# Designing a nanobody against a DUF2917 domain-containing protein from Roseateles

Target sequence: MDSTITRTEITALPGSQRQQLELPASAASQLLKLRPGQRLLVQVSQGCLWLTRDGHLDDIFLPRGAQLQLQQAGNYRLGAFGPADAAVITSAL

Starting nanobody, numbered sequentially like the target: QVQLQESGGGLVQAGGSLRLSCAASGSSVSRYMTTWYRQAPGKQREWVATMLRSGTTLYASSVEGRFTLSRDNAKNTVYLQMNSLKPEDTAVYYCNLLSFSSDYWGQGTQVTVSS

The two are predicted to dock like this:
């Protein structure tokens, strides 16, 4: 939900407008690069998303059902927060 | 072990207000990300609002501007102030406390909004 967190876009996944990304609680974070001009909607379908942007100190945590629009270029690391696996759906905007 | 108790639900007319409480014992509520979810009969559970450990609040678009989270550390309680209630807000409301290692749920409190 909260559109005030919409700060960044995740590049992803070439050739796909919508993709699901699994984020196991036991795994290292996954790297996602967002290029200038790209915008991505990230929707949390399972668990809680822990998202960071390289070079920035603020971590973003999104519970299941929340979403975030990513609009700023950069390198992002996505992982699960808490004991359960997380999953997100990414959509090109 | 953390125990949660939701309270403050009830029957209210449309346009009215209720304040829900999520009271914790066994650990400080400020150590957790606190989330309210709701579930109406026959529907999937829906995210409502979240308070991060920093105190930052997030709201679903359907409730933004009408609902407000707050925290009282002395009472070890997170509150959801619900204003301008609508019949579509009718649901059982659940409180969830999440940390890096733990995930606790309350039993729910019923909110019923009549037209």
């Amino acid at each position: 939900m909260d559109s005030t967190i919409t700060r960044t876009e995740i590049t992803a996944l070439p050739g796909s407008q919508r993709q699901q990304l699994e984020l196991p609680a036991s795994a290292a974070s996954q790297l996602l690069k967002l290029r200038p001009g790209q915008r991505l909607l990230v929707q949390v379908s399972q668990g809680c998303l822990w998202l960071t942007r390289d070079g920035h100190l603020d971590d973003i945590f999104l519970p299941r059902g929340a979403q975030l629009q990513l609009q700023q270029a950069g390198n992002y690391r996505l992982g699960a927060f808490g004991p359960a696996d997380a999953a997100v759906i990414t959509s090109a905007l | 072990q953390v125990q949660l108790q939701e309270s403050g639900g009830g029957l209210v007319q449309a346009g009215g207000s209720l304040r829900l409480s999520c009271a914790a014992s066994g650990s400080s509520v400020s150590r957790y990300m606190t989330t309210w979810y709701r579930q109406a009969p026959g529907k999937q559970r829906e995210w409502v609002a979240t308070m991060l450990r920093s105190g930052t609040t997030l709201y679903a678009s359907s409730v933004e501007g009408r609902f407000t989270l707050s925290r009282d550390n002395a009472k070890n309680t997170v509150y959801l102030q619900m204003n301008s209630l609508k019949p579509e807000d009718t649901a059982v409301y659940y409180c969830n406390l999440l940390s890096f290692s733990s995930d606790y749920w309350g039993q729910g409190t019923q909110v019923t909004v009549s037209s």

All structures and binding outcomes here come from computational prediction rather than measurement.

## T56G and L98G

Do the binder mutations T56G and L98G improve, impair or maintain binding?

Result: They likely impair it severely. Binder T56, in CDR2, has no steady target contact, but L98, in CDR3, rests against target C48 and F81. The candidate has no reliable pose, plausibly because glycine removes that hydrophobic support. The starting design remains the current lead.

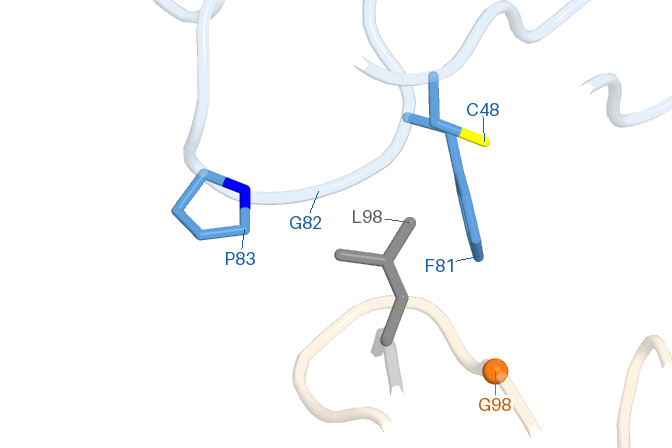
Binder L98G beside target C48, F81, G82 and P83, with the old side chain gray, the new orange and target residues blue. Dashes in these pictures mark polar contacts in a single prediction; only those that persist from model to model count as bonds in the text.

## L58M and F100Q

Consider L58M with F100Q. Do they raise, lower or preserve binding?

Result: They raise predicted binding. In CDR2, binder L58 only grazes target F61 and L62, whereas M58 settles against L62. In CDR3, F100 skims target F81, G82 and P83, whereas Q100 lies against F81. Flexible, unbranched side chains may reach these surfaces more easily. Both mutations enter the current lead.

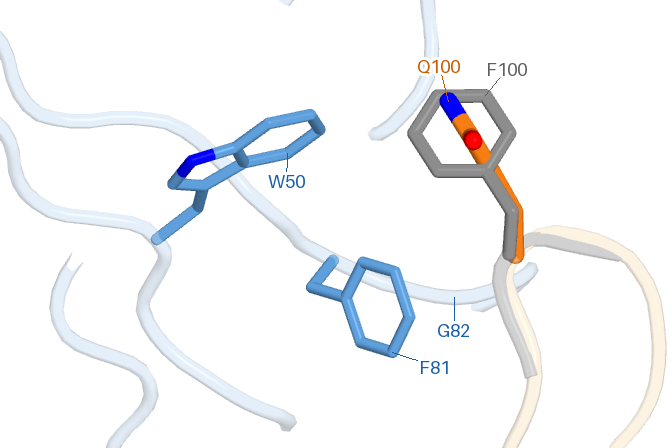
Binder F100Q near target W50, F81 and G82.

## L98R and S101A

Do L98R and S101A disrupt the binder's association with the target?

Result: Yes, predicted association is badly disrupted. No dependable pose emerges. Arginine brings a charge where binder L98 meets the nonpolar target C48 and F81, a likely mismatch. S101, in CDR3, only brushes target P83, though losing its hydroxyl could also matter.

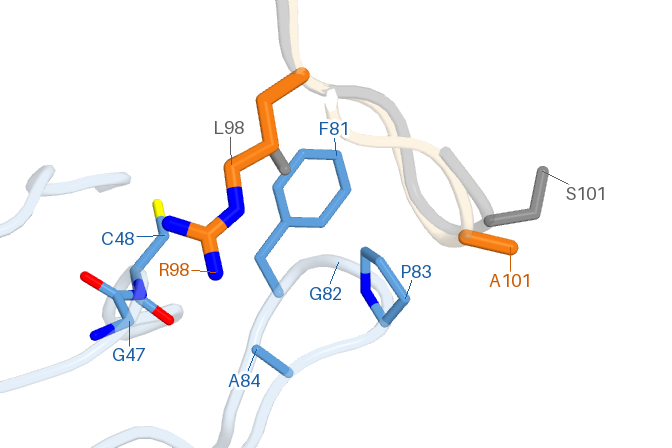
Binder L98R and S101A, overlaid on the earlier pose, near target C48, F81 and P83.

## M33P and R53S

Could you tell me whether M33P and R53S improve affinity?

Result: No, predicted affinity drops sharply. Binder M33, in CDR1, spans target C48, F61, P63 and F81, while R53, in CDR2, leans on F81. The candidate cannot be placed with confidence. Both replacements probably lack the necessary reach, and proline also constrains the backbone.

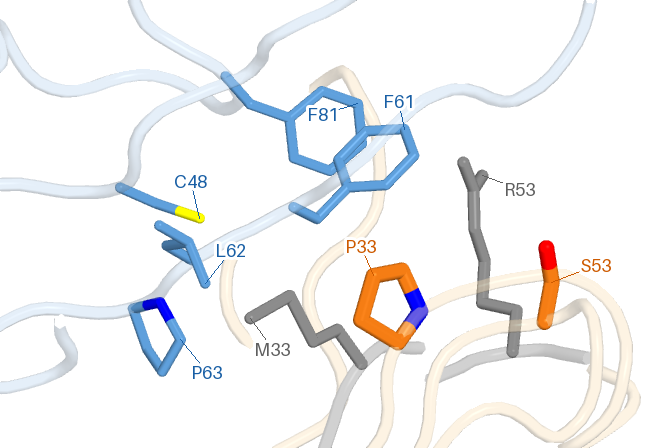
Binder M33P and R53S with target C48, F61, P63 and F81.

## M33I and T35Y

What is your estimate for M33I with T35Y: better, worse or unchanged binding?

Result: Likely far worse, with no trustworthy pose. Isoleucine is hydrophobic, but its branched shape may not follow methionine's path across target C48, F61, P63 and F81. Binder T35, also in CDR1, just reaches target P63, and tyrosine could crowd that spot.

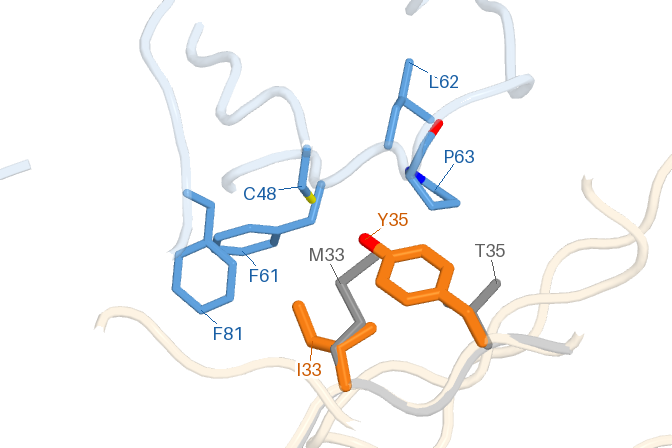
Binder M33I and T35Y, overlaid on the earlier pose, near target C48, F61, P63 and F81.

## T35S and S102A

Take T35S and S102A. Does binding rise, fall or hold?

Result: Predicted binding falls. Binder position 35 still grazes target P63, and position 102, in CDR3, still grazes P83. Elsewhere, binder R53 loses its contact with target F81. Trimming a methyl and a hydroxyl may shift the loops, but the local contacts do not explain the decline.

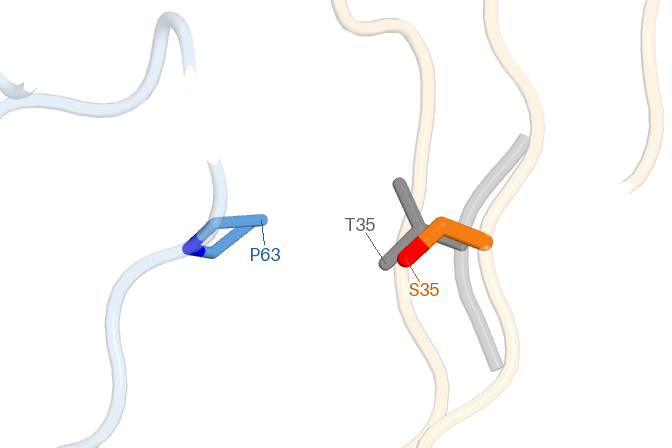
Binder T35S next to target P63.

## L98V and S102D

Is association disrupted by L98V and S102D?

Result: Yes, it is predicted to weaken. Binder V98 keeps leucine's contacts with target C48 and F81, and D102, like serine, hardly meets P83. The shorter valine may fill the space less well, or the new charge may be costly; the contacts cannot distinguish these possibilities.

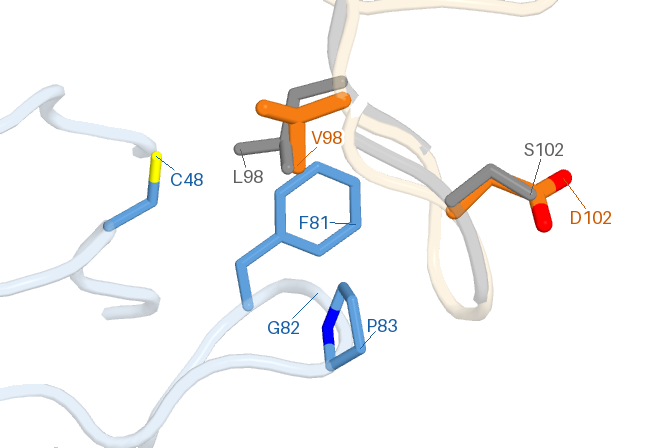
Binder L98V and S102D with target C48, F81, G82 and P83.

## T50I and S101A

Would you say that T50I and S101A improve affinity?

Result: No, computed affinity drops steeply, and the pose becomes uncertain. Binder T50, in CDR2, sits against target P63, where isoleucine may be too large. However, S101A, at the fringe near target P83, has now appeared in two severe losses, so it could share the blame.

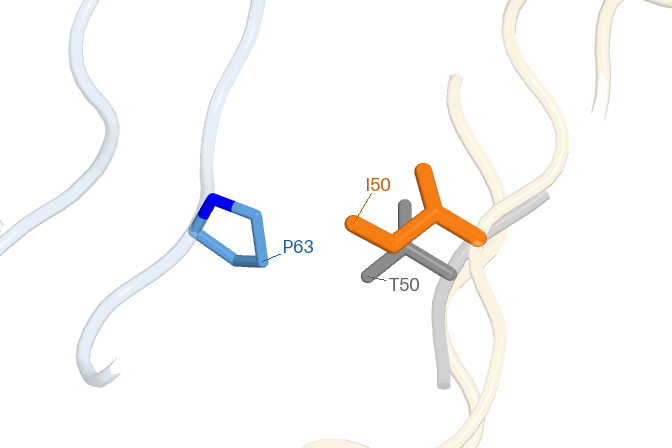
Binder T50I next to target P63.

## S99F and S102W

Will S99F and S102W improve, impair or maintain binding?

Result: They likely impair it greatly. In CDR3, binder S99 lightly touches target F81, G82 and P83, and S102 lightly touches P83. With aromatic rings at both positions, no convincing complex forms. The added bulk may crowd the target loop or reshape CDR3.

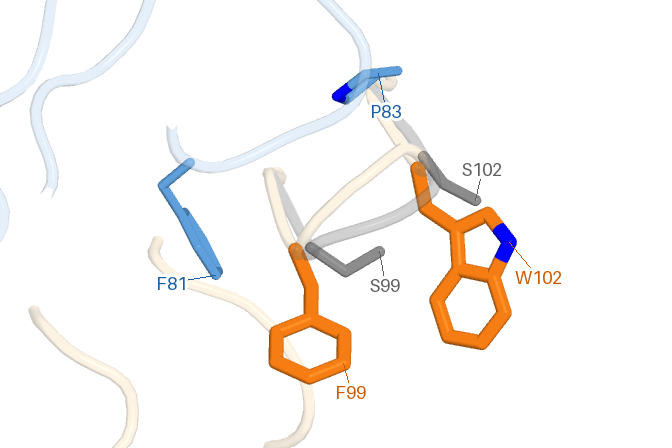
Binder S99F and S102W, overlaid on the earlier pose, near target F81 and P83.

## L98N and D103E

Consider L98N with D103E. Is binding raised, lowered or preserved?

Result: It is lowered considerably in the prediction, leaving no reliable pose. Asparagine is close to leucine in size, but its polar amide probably suits target C48 and F81 poorly. Binder D103, in CDR3, rests on target P83, and lengthening it may disturb that fit.

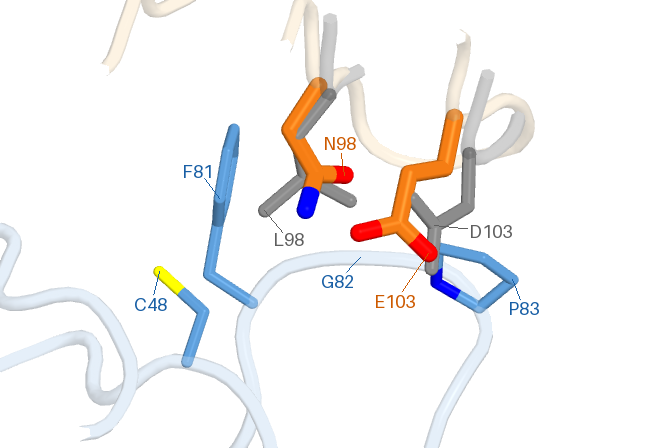
Binder L98N and D103E with target C48, F81, G82 and P83.

## S101T and S102Y

Do S101T and S102Y disrupt association?

Result: No, predicted association is essentially unaffected. Both binder positions only skim target P83, before and after. Even tyrosine is accommodated at 102, which suggests spare room at this edge but little to grip. The current lead stays as it is.

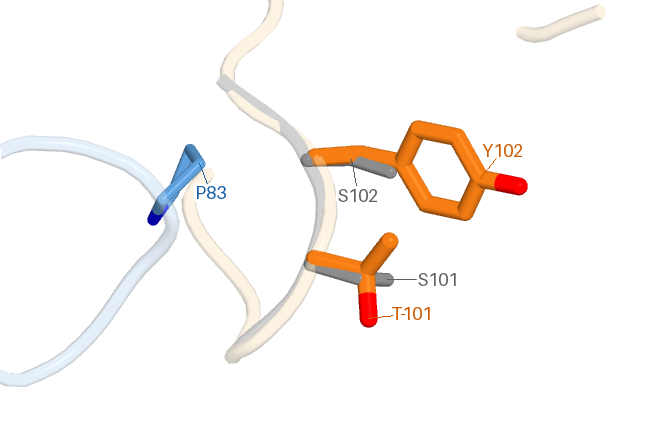
Binder S101T and S102Y near target P83.

## R53Y and S101D

Can you tell me whether R53Y and S101D improve affinity?

Result: No, expected affinity falls a long way, and no pose is well supported. A rigid tyrosine may be unable to lie against target F81 as the flexible binder R53 does. Aspartate also puts a charge close to the CDR3 backbone near target P83, so the cause stays open.

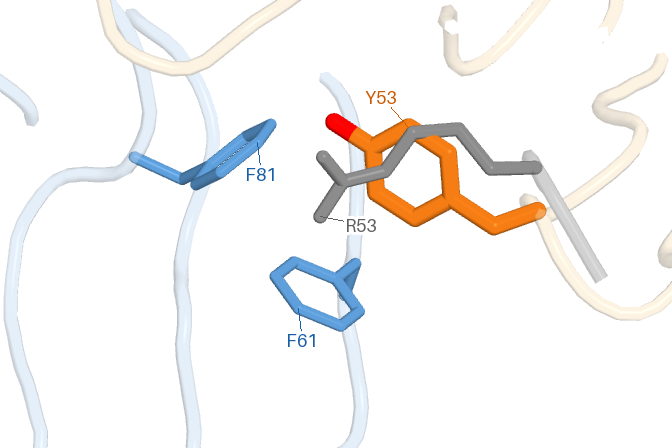
Binder R53Y near target F61 and F81.

## T35S and L98N

How would you estimate binding with T35S and L98N: improved, impaired or maintained?

Result: Likely heavily impaired, again without a credible pose. Binder T35 has only a marginal contact with target P63, and an earlier candidate carrying T35S kept its pose. Suspicion therefore falls mainly on the polar asparagine replacing L98 against target C48 and F81.

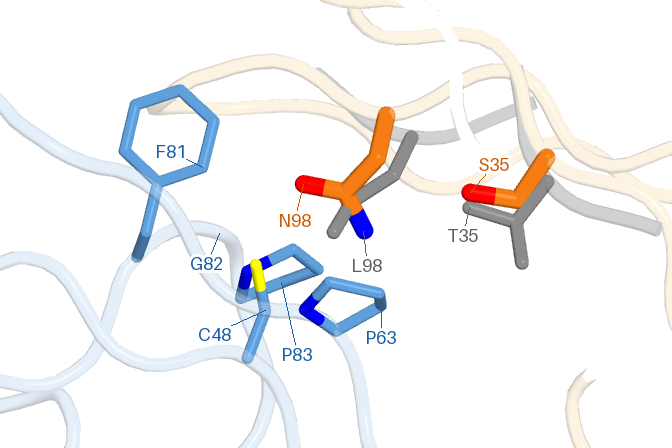
Binder L98N and T35S with target C48, P63, F81 and P83.

## L98E and D103E

Now take L98E with D103E. Do they raise, lower or preserve binding?

Result: They lower predicted binding drastically. The candidate has no dependable placement. Burying glutamate against target C48 and F81 would cost it water without supplying a charged partner. The longer side chain at binder 103, beside target P83, may add to the loss.

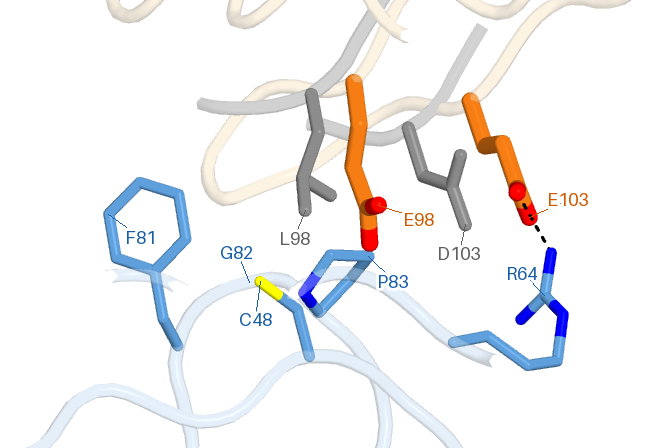
Binder L98E and D103E with target C48, R64, F81 and P83.

## T50V and R53M

Do T50V and R53M disrupt association with the target?

Result: No, predicted association is promoted. Binder V50 keeps the contact with target P63, exchanging threonine's hydroxyl for a methyl at nearly the same size. M53 retains target F81 and adds F61, and neighboring binder L52 now also rests on F61. An uncharged, flexible chain plausibly suits these aromatic rings better than arginine. Both mutations join the current lead, and their contributions cannot be separated.

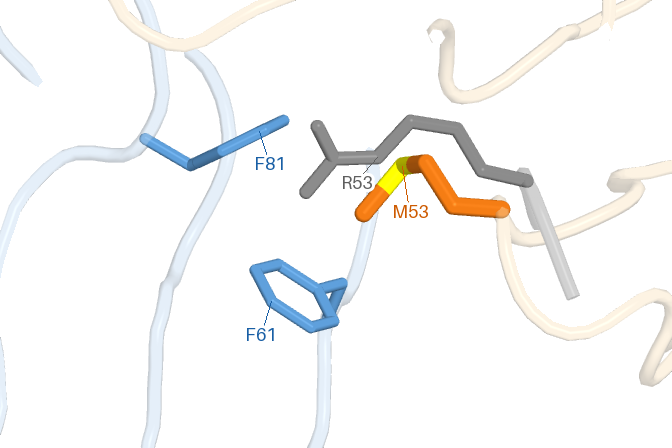
Binder R53M with target F61 and F81.

## L52M and S101E

Would you expect L52M and S101E to improve affinity?

Result: Yes, modelled affinity improves. In CDR2, binder M52 keeps leucine's contact with target F61 and extends along the strand to I60. Binder M33 also gains target L62, while E101 remains at the fringe of P83. The contacts point toward methionine's longer reach, though glutamate may contribute. Both are carried into the current lead.

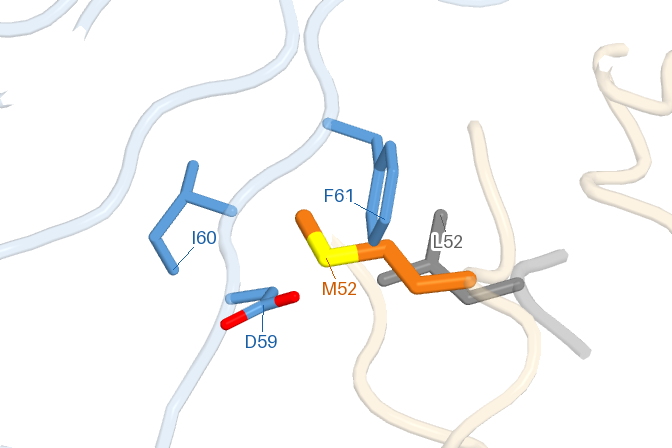
Binder L52M beside target D59, I60 and F61.

## T35S and L98W

Do T35S and L98W improve, impair or maintain binding?

Result: They likely impair it severely. Binder L98 lies against target C48, F81 and G82; W98 gives up G82 and spreads onto F61, L62 and P63. Binder Y37 gains a hydrogen bond to the backbone of target R64, and binder M58 reaches target I60 and L68.

However, binder M33 loses target C48, L62 and P63, and S35 only grazes the P63 that T35 now rests on. Tryptophan appears to displace methionine from the center of the interface, a loss that the new contacts do not offset.

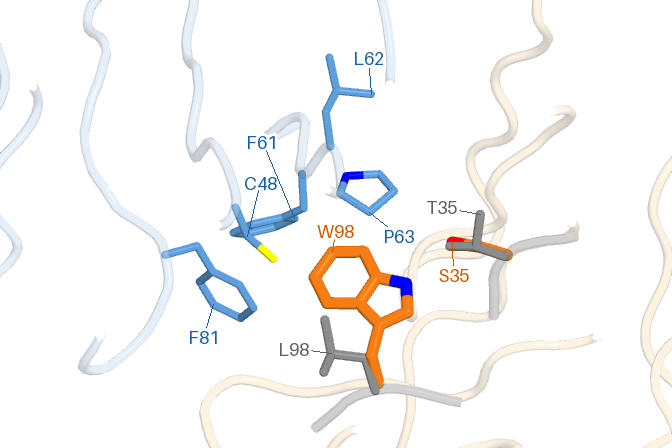
Binder L98W and T35S, with the old binder overlaid on the new pose, near target C48, F61, L62, P63 and F81.

## What this target wants from a binder

The best design carries T50V, L52M, R53M, L58M, F100Q and S101E. Its predicted binding is far better than that of the starting nanobody, and its interface is modelled with confidence.

Final sequence: QVQLQESGGGLVQAGGSLRLSCAASGSSVSRYMTTWYRQAPGKQREWVAVMMMSGTTMYASSVEGRFTLSRDNAKNTVYLQMNSLKPEDTAVYYCNLLSQESDYWGQGTQVTVSS

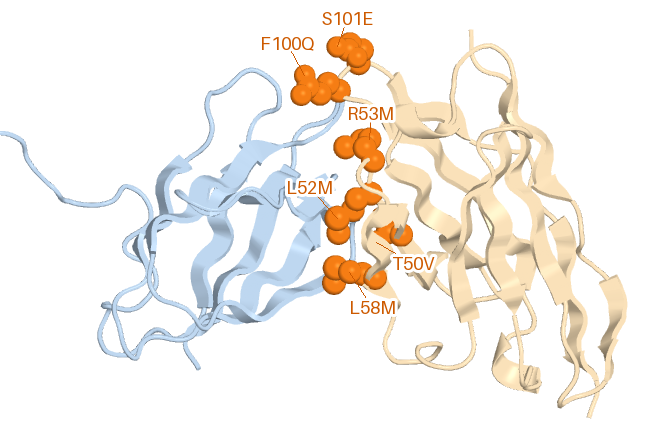
The final complex, with the target pale blue, the binder pale orange and side chains that differ from the start as orange spheres.

The predictions favor close nonpolar packing on target C48, F61, P63 and F81. Binder M33 and L98 carry the center, with a flexible methionine spanning the patch and a medium-sized leucine against C48, F81 and G82. Every candidate replacing either fares worse, although each also carries a second mutation.

Around that center, the predictions favor compact binder T35 and V50 on target P63, with framework W47 covering P63, G65 and A66. Methionines at binder 52, 53 and 58 follow target I60, F61 and L62, and M53 also reaches F81. Binder Q100 rests on target F81, and D103 on P83. Binder 101 and 102 contribute little direct contact, yet not every substitution there appears harmless.

The predictions argue against charged, polar, smaller or much larger residues at binder 98, against proline or isoleucine at 33, and, less certainly, against added bulk at 35, 50 and 99. They favor flexible hydrophobic side chains that extend the contact surface while leaving M33 and L98 in place.